User: The target is a glycosyltransferase from Klebsiella pneumoniae.

Target sequence: MKNEIIILTRSLPMHNIGGMEVVCWDLCCALANKGYQITVLTTVLPEGARYDNIHGHLKVVPISNTIAGKYNKAWWVGTAEYLRSNMGKNIHAVISISAAGFSCLKYKNNFKNTKFIRQAHGTSYYEFF

Starting minibinder: MEEILSKMSKEELEKFLKEIVEKALKKGADDDTLEKVMKLIAELERLYNEVHGTHETFTLIFN

Co-folded model of the target and the binder:
Amino acid sequence: MKNEIIILTRSLPMHNIGGMEVVCWDLCCALANKGYQITVLTTVLPEGARYDNIHGHLKVVPISNTIAGKYNKAWWVGTAEYLRSNMGKNIHAVISISAAGFSCLKYKNNFKNTKFIRQAHGTSYYEFF
Amino acid sequence: MEEILSKMSKEELEKFLKEIVEKALKKGADDDTLEKVMKLIAELERLYNEVHGTHETFTLIFN
């Protein structure tokens, strides 16, 4: 049984916003290349966005009704709903890039043997716009 | 607050921040409250790096 890792981030290089999205993307690709099944929850993507799915080990799931690169009500509701709909699956880890996965933390006790991880870079401009 | 942060290690800050998040979760924080907690955490991490002259990344692990 393959272990899934869910990664939450408000932006990826495909959003074309700039900044530190490449670091997150490199993590996703590295984990996919190690054989994990990587699901990346992110905000709405530009039309026609494409990415290397690492032979089917990596998928990007944009959350409906979000605003590219931003947290809104739909983001918090949609990411929590995604995690809740995956209860009972063998999820190895839920990784929140900065604040992206905080609404999912409410369900951490419902997931057997799942690590909930939050990672951030502690920069003033990135953390506050 | 800068004096307090200047005397902390990265690991001490991470433990403190995890405790803030855990307390909010135990109190049943809603999404609006958690967002405010995340902004507080990010500000403390930014200030830590500013005071120490570093570019540390911060990792919180919840079991």

All structures and outcomes here are computed predictions, untested by experiment.

The first candidate carries E43->D, F58->W and L60->E. Binder E43 has no steady contact, while F58 and L60 pair backbones with target A120 and R118. Would ordering it give me a better binder?

Reply: No, a far worse one is predicted, with no reliable pose. Disturbed strand pairing is plausible, but no single substitution can be blamed.

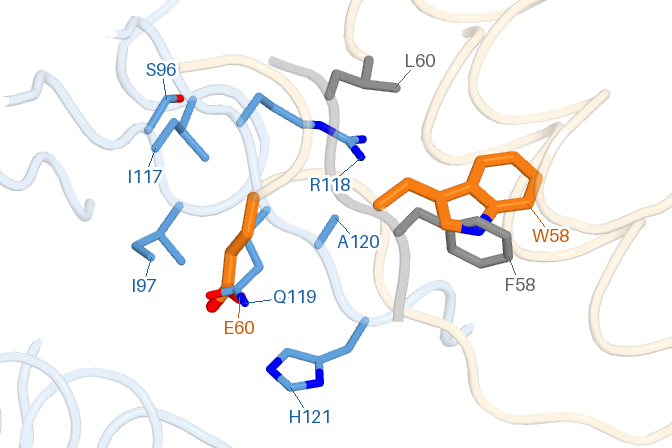
F58->W and L60->E on the parent's pose near target R118 and A120, with old side chains gray, new ones orange and target residues blue. The close-ups each come from a single predicted structure, whose polar contacts are dashed; some don't hold up in repeat predictions, and the text doesn't count them.

User: Binder T59 grazes target I117 to Q119, F62 packs against target L105, K108 and F116, and N63 brushes target K108 and K115. Does T59->D, F62->I, N63->W bind less well than the parent?

Reply: Yes, far less well in the prediction. No convincing placement emerges, perhaps because the reshaped tail no longer fits.

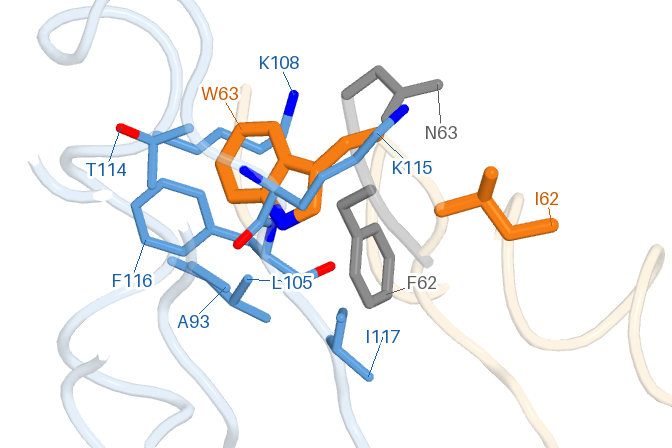
N63->W and F62->I on the parent's pose near target L105, K108 and F116.

User: Is A42->G with T59->D an improvement? Binder A42 lightly touches target R118 and F128, and T59 skims the target strand.

Reply: No, it's a predicted step backward. D59 hydrogen-bonds to target S124 but approaches target E127, and F58 loses its pairing with target A120. Charge repulsion or a glycine-loosened helix could be responsible.

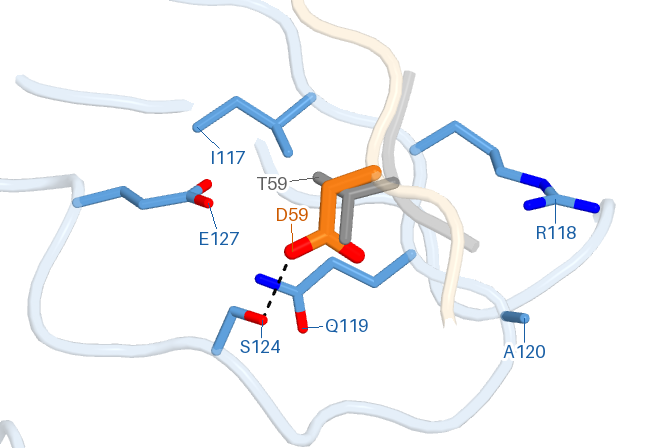
T59->D with target Q119, S124 and E127.

User: In the binder's third helix, M38 contacts target W76, A99 and F102, E45 salt-bridges target R118, and R46 meets target T123 and S124. Would M38->F, E45->Y and R46->N give me a better binder?

Reply: No, expect a much worse one, without a dependable pose. Two aromatic rings may crowd the interface, and tyrosine cannot keep the salt bridge.

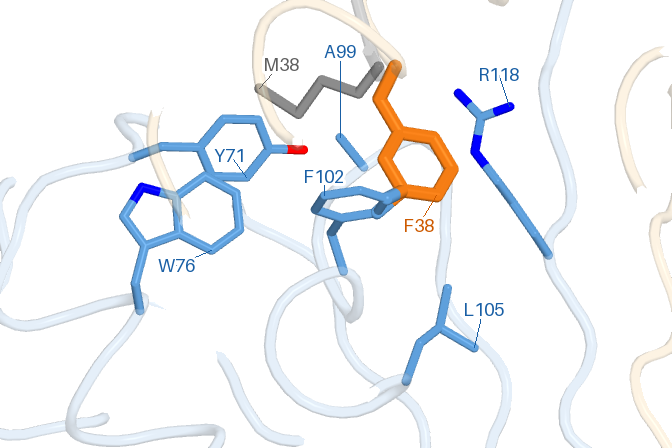
M38->F with target W76, A99 and F102.

User: Does E45->D with R46->Q, changing those same partners of target R118, T123 and S124, bind less well?

Reply: Yes, predicted binding is weaker. D45 keeps the bridge, but Q46 loses its contacts and binder E35 leaves target W76, so reduced packing may explain it.

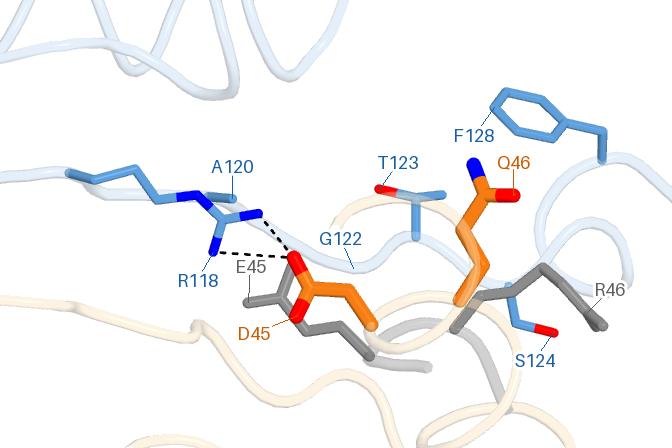
R46->Q and E45->D with target R118, T123 and S124.

User: Is F58->D with L60->Q an improvement, at the strand positions paired with target A120 and R118?

Reply: No, it's a large predicted setback, with no trustworthy pose. These polar side chains probably support the strand poorly.

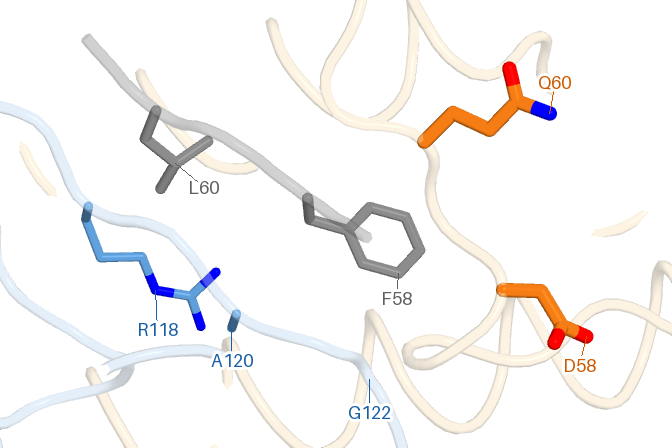
L60->Q and F58->D on the parent's pose near target R118 and A120.

User: Binder N49 hydrogen-bonds to target G122's backbone, while loop residue H55 has no steady partner. Would N49->R and H55->N give me a better binder?

Reply: Yes, a better one is predicted, and it becomes the parent. R49 bonds to the backbone of target A120 and H121, N55 grazes target G122, and D31 gains a bond to target S103. Arginine's reach and multiple donors likely suit exposed backbone, though neither substitution is tested alone.

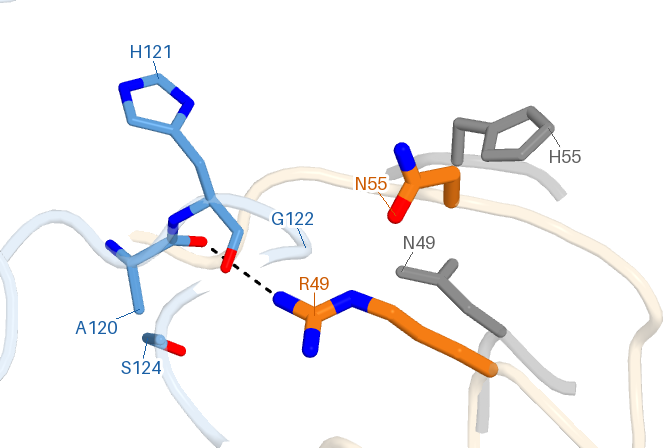
N49->R and H55->N with target A120, H121 and G122.

User: Binder L34 rests on target K106, E35 grazes target W76, and A42 now contacts target Y125 and F128. Does L34->A, E35->A, A42->E bind less well?

Reply: Yes, far less well, as modelled. The binder shifts: A34 meets target F102, A35 has no steady contact, E42 bonds to target S98, and R49 loses target A120. Trimming the helix face while enlarging position 42 may unseat it.

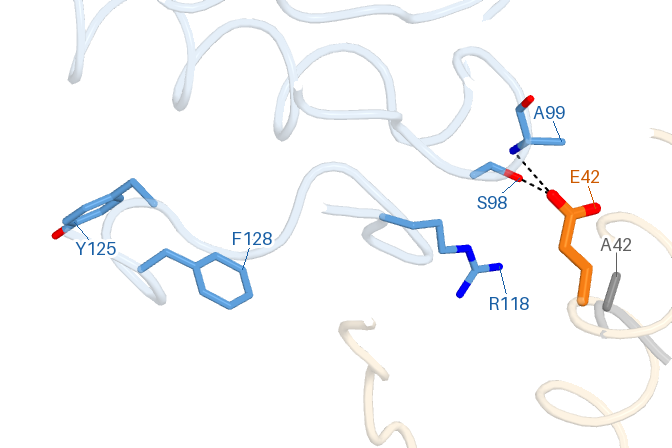
A42->E with target S98, Y125 and F128.

User: Is L17->N, M38->E, I61->T an improvement? Binder L17 has no lasting contact, M38 lies against target W76, A99 and F102, and I61 against target I117.

Reply: Yes, a predicted improvement, and all three carry forward. E38 contacts target S98, A99 and F102 and salt-bridges target R118. N17 stays off the interface, and T61 only brushes it. The new bridge may outweigh those lost to target K106 and K108, but its contribution isn't isolated.

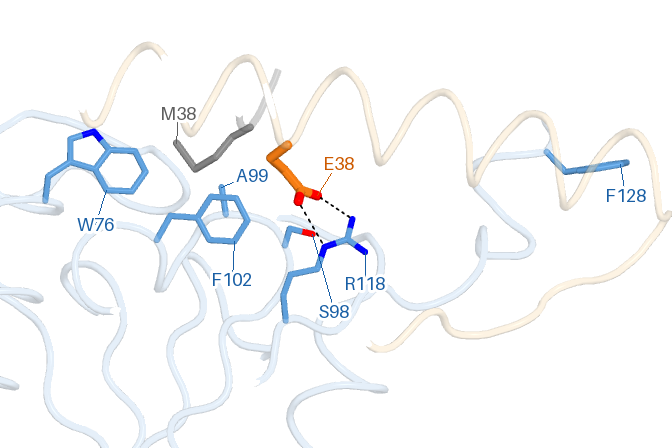
M38->E with target S98, F102 and R118.

User: Would E35->M, L40->I and L44->Y give me a better binder? Binder E35 touches target Y71 and W76; the other two lack steady contacts.

Reply: Yes, predicted binding improves, making this the parent. M35 lies on target W76, I40 and Y44 remain uninvolved, and binder L25 and D31 regain target K106. Methionine plausibly suits tryptophan's ring, though the others could help indirectly.

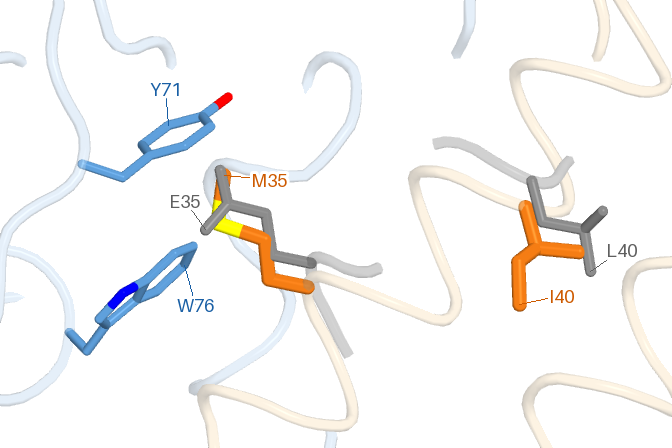
E35->M and L40->I with target Y71 and W76.

User: Binder A29 grazes target K106, E38 bridges to target R118, and A42 brushes that arginine. Does A29->S, E38->R, A42->E bind less well?

Reply: Yes, much less well by prediction. R38 contacts target W76, A99 and F102 without the bridge, E42 hardly engages, and S29 loses touch. A positive charge near target R118 is probably unfavorable.

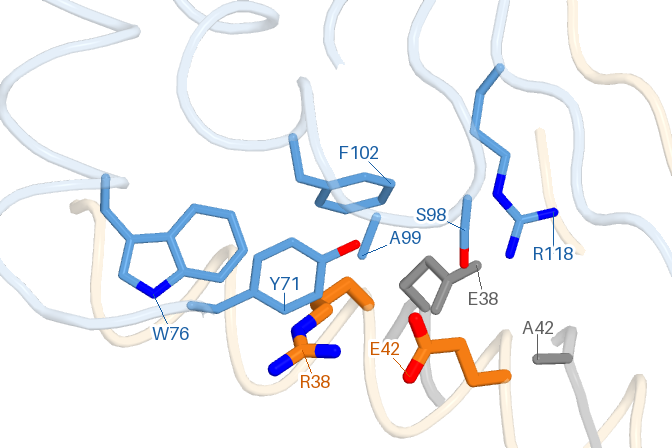
E38->R and A42->E with target W76, F102 and R118.

User: Is N55->Q, F58->I, F62->L an improvement? These binder residues bond to the backbone of target G122, A120 and F116, respectively.

Reply: No, it's a computed step backward. I58 and L62 keep their pairing, but Q55 loses its hydrogen bond, as does binder N63 with target K108. Glutamine may be too long, and leucine may fill less space.

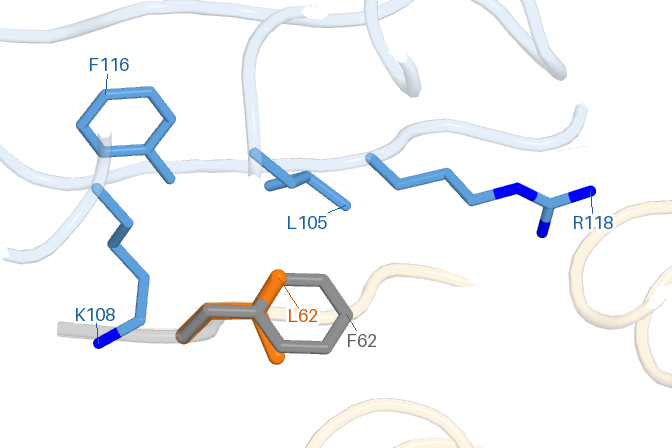
F62->L with target L105, K108 and F116.

User: Would F58->T and L60->E, opposite target A120 and R118, give me a better binder?

Reply: No, a far worse one is expected, with no settled pose. Removing both hydrophobic side chains may destabilize the strand.

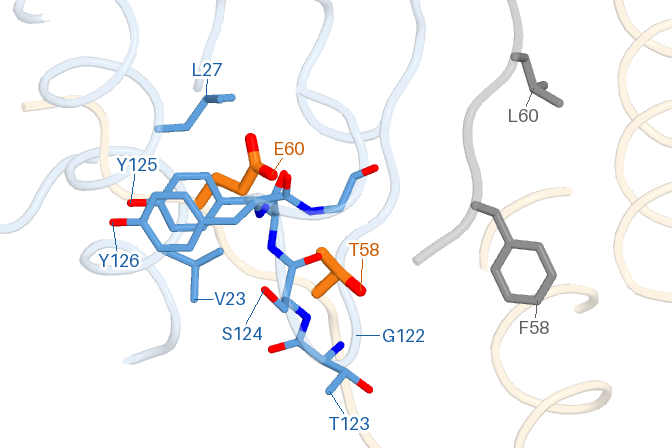
L60->E and F58->T on the parent's pose, with target G122 through E127.

User: Binder D31 contacts target W76, S103 and K106, I41 leans on target R118, and F62 on target L105, K108 and F116. Does D31->S, I41->T, F62->Y bind less well?

Reply: Yes, predicted binding falls sharply. Y62 preserves its contacts, but S31 touches target K73 instead and T41 scarcely engages. Losing aspartate's salt bridge and hydrogen bond is a likely contributor.

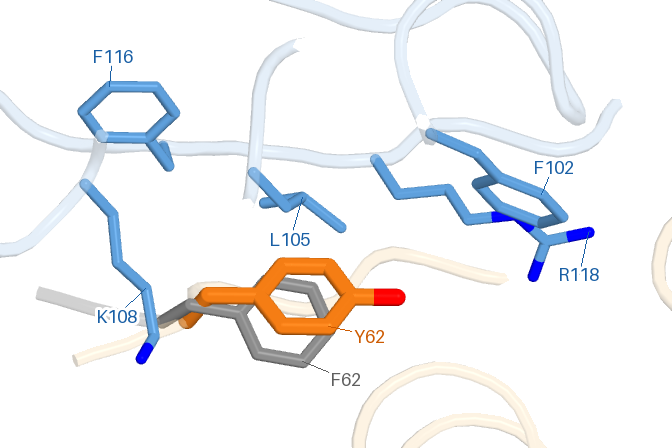
F62->Y with target L105, K108 and F116.

User: Is R49->K with N55->H an improvement? The parent's residues bond to the backbone of target A120 and G122.

Reply: No, it's a modelled step backward. Both bonds disappear: K49 merely rests on target G122, and H55 disengages. Keeping the positive charge seems insufficient without matching hydrogen-bond geometry.

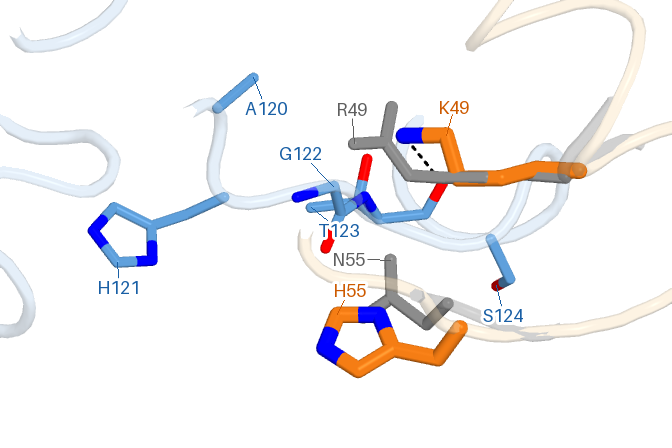
N55->H and R49->K with target A120 and G122.

User: Binder M35 contacts target W76, while I41 and L60 lie against target R118. Would M35->L, I41->L and L60->E give me a better binder?

Reply: No, a worse one is predicted. Both leucines maintain packing, and E60 keeps its backbone pairing while adding a bridge to target R118. The local contacts don't explain the decline, though binder L34 and N63 lose contacts with target K106 and K108.

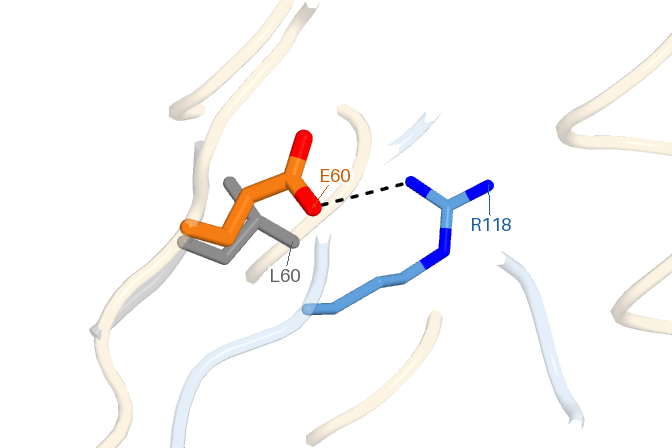
L60->E with target R118.

User: Binder F58 pairs with target A120, and T61 skims target F116 and I117. Does F58->L with T61->Y bind less well?

Reply: Yes, less well in the prediction. L58 stays paired and Y61 packs against target I117, but contacts with target F102, K106 and K108 are lost elsewhere. Why is unclear.

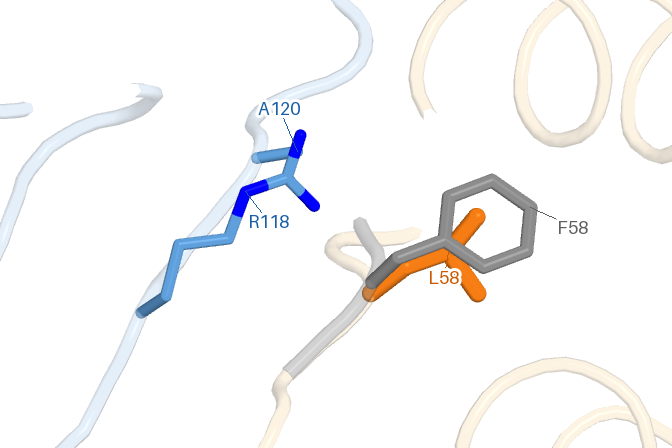
F58->L with target R118 and A120.

User: Is L34->N, E45->D, N55->H an improvement? Binder L34 contacts target F102 and K106, E45 bridges to target R118, and N55 bonds to target G122.

Reply: No, it's a large predicted step backward, with no reliable placement. Other candidates with D45 or H55 still dock, which suggests that a polar residue at 34, or the combination, is to blame.

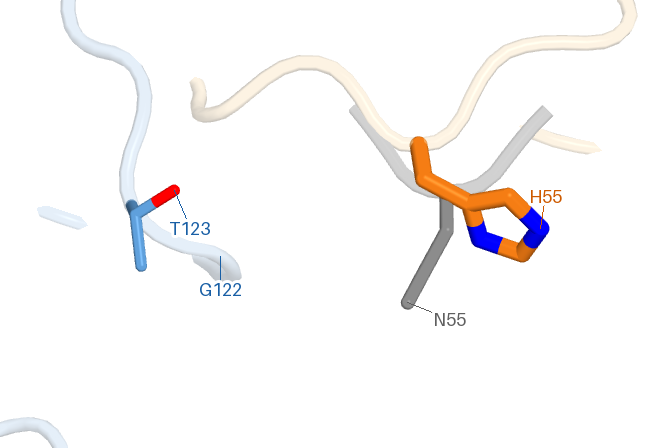
N55->H with target G122 and T123.

User: Which design comes out best, and what does this target want?

Reply: The best combines L17->N, E35->M, M38->E, L40->I, L44->Y, N49->R, H55->N and I61->T. It is predicted to bind far better than the start, with a confidently modelled interface.

Final sequence: MEEILSKMSKEELEKFNKEIVEKALKKGADDDTLMKVEKIIAEYERLYREVHGTNETFTLTFN

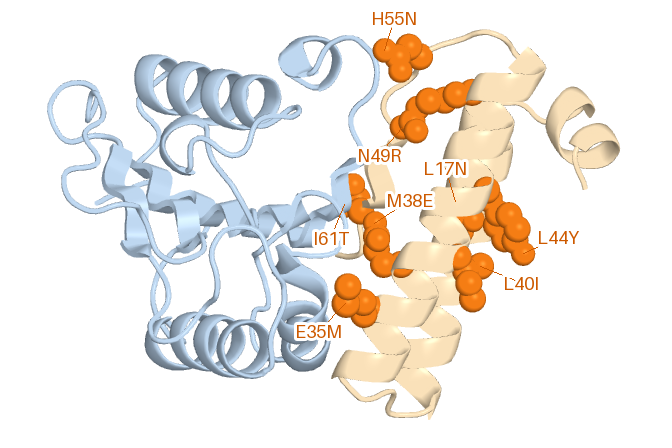
The final complex, with the target pale blue, the binder pale orange and substituted side chains as orange spheres.

The predictions favor a binder helix that mixes nonpolar packing with well-placed acids. L34 and M35 cover target F102 and W76, D31 meets target S103 and K106, and E38 and E45 both bridge to target R118, with I41 packed alongside. Further along, they favor hydrogen-bonding R49 and N55 against the backbone of target A120 and G122. Hydrophobic F58, L60 and F62 then pair backbones with target A120, R118 and F116.

They disfavor replacing those three hydrophobic residues, shrinking D31 or L34, placing arginine at 38, or exchanging A42 for glycine or glutamate. Because substitutions always come in groups here, each preference is an inference. An extra salt bridge or preserved local contacts can still accompany weaker predicted binding, so judge each substitution across the whole interface.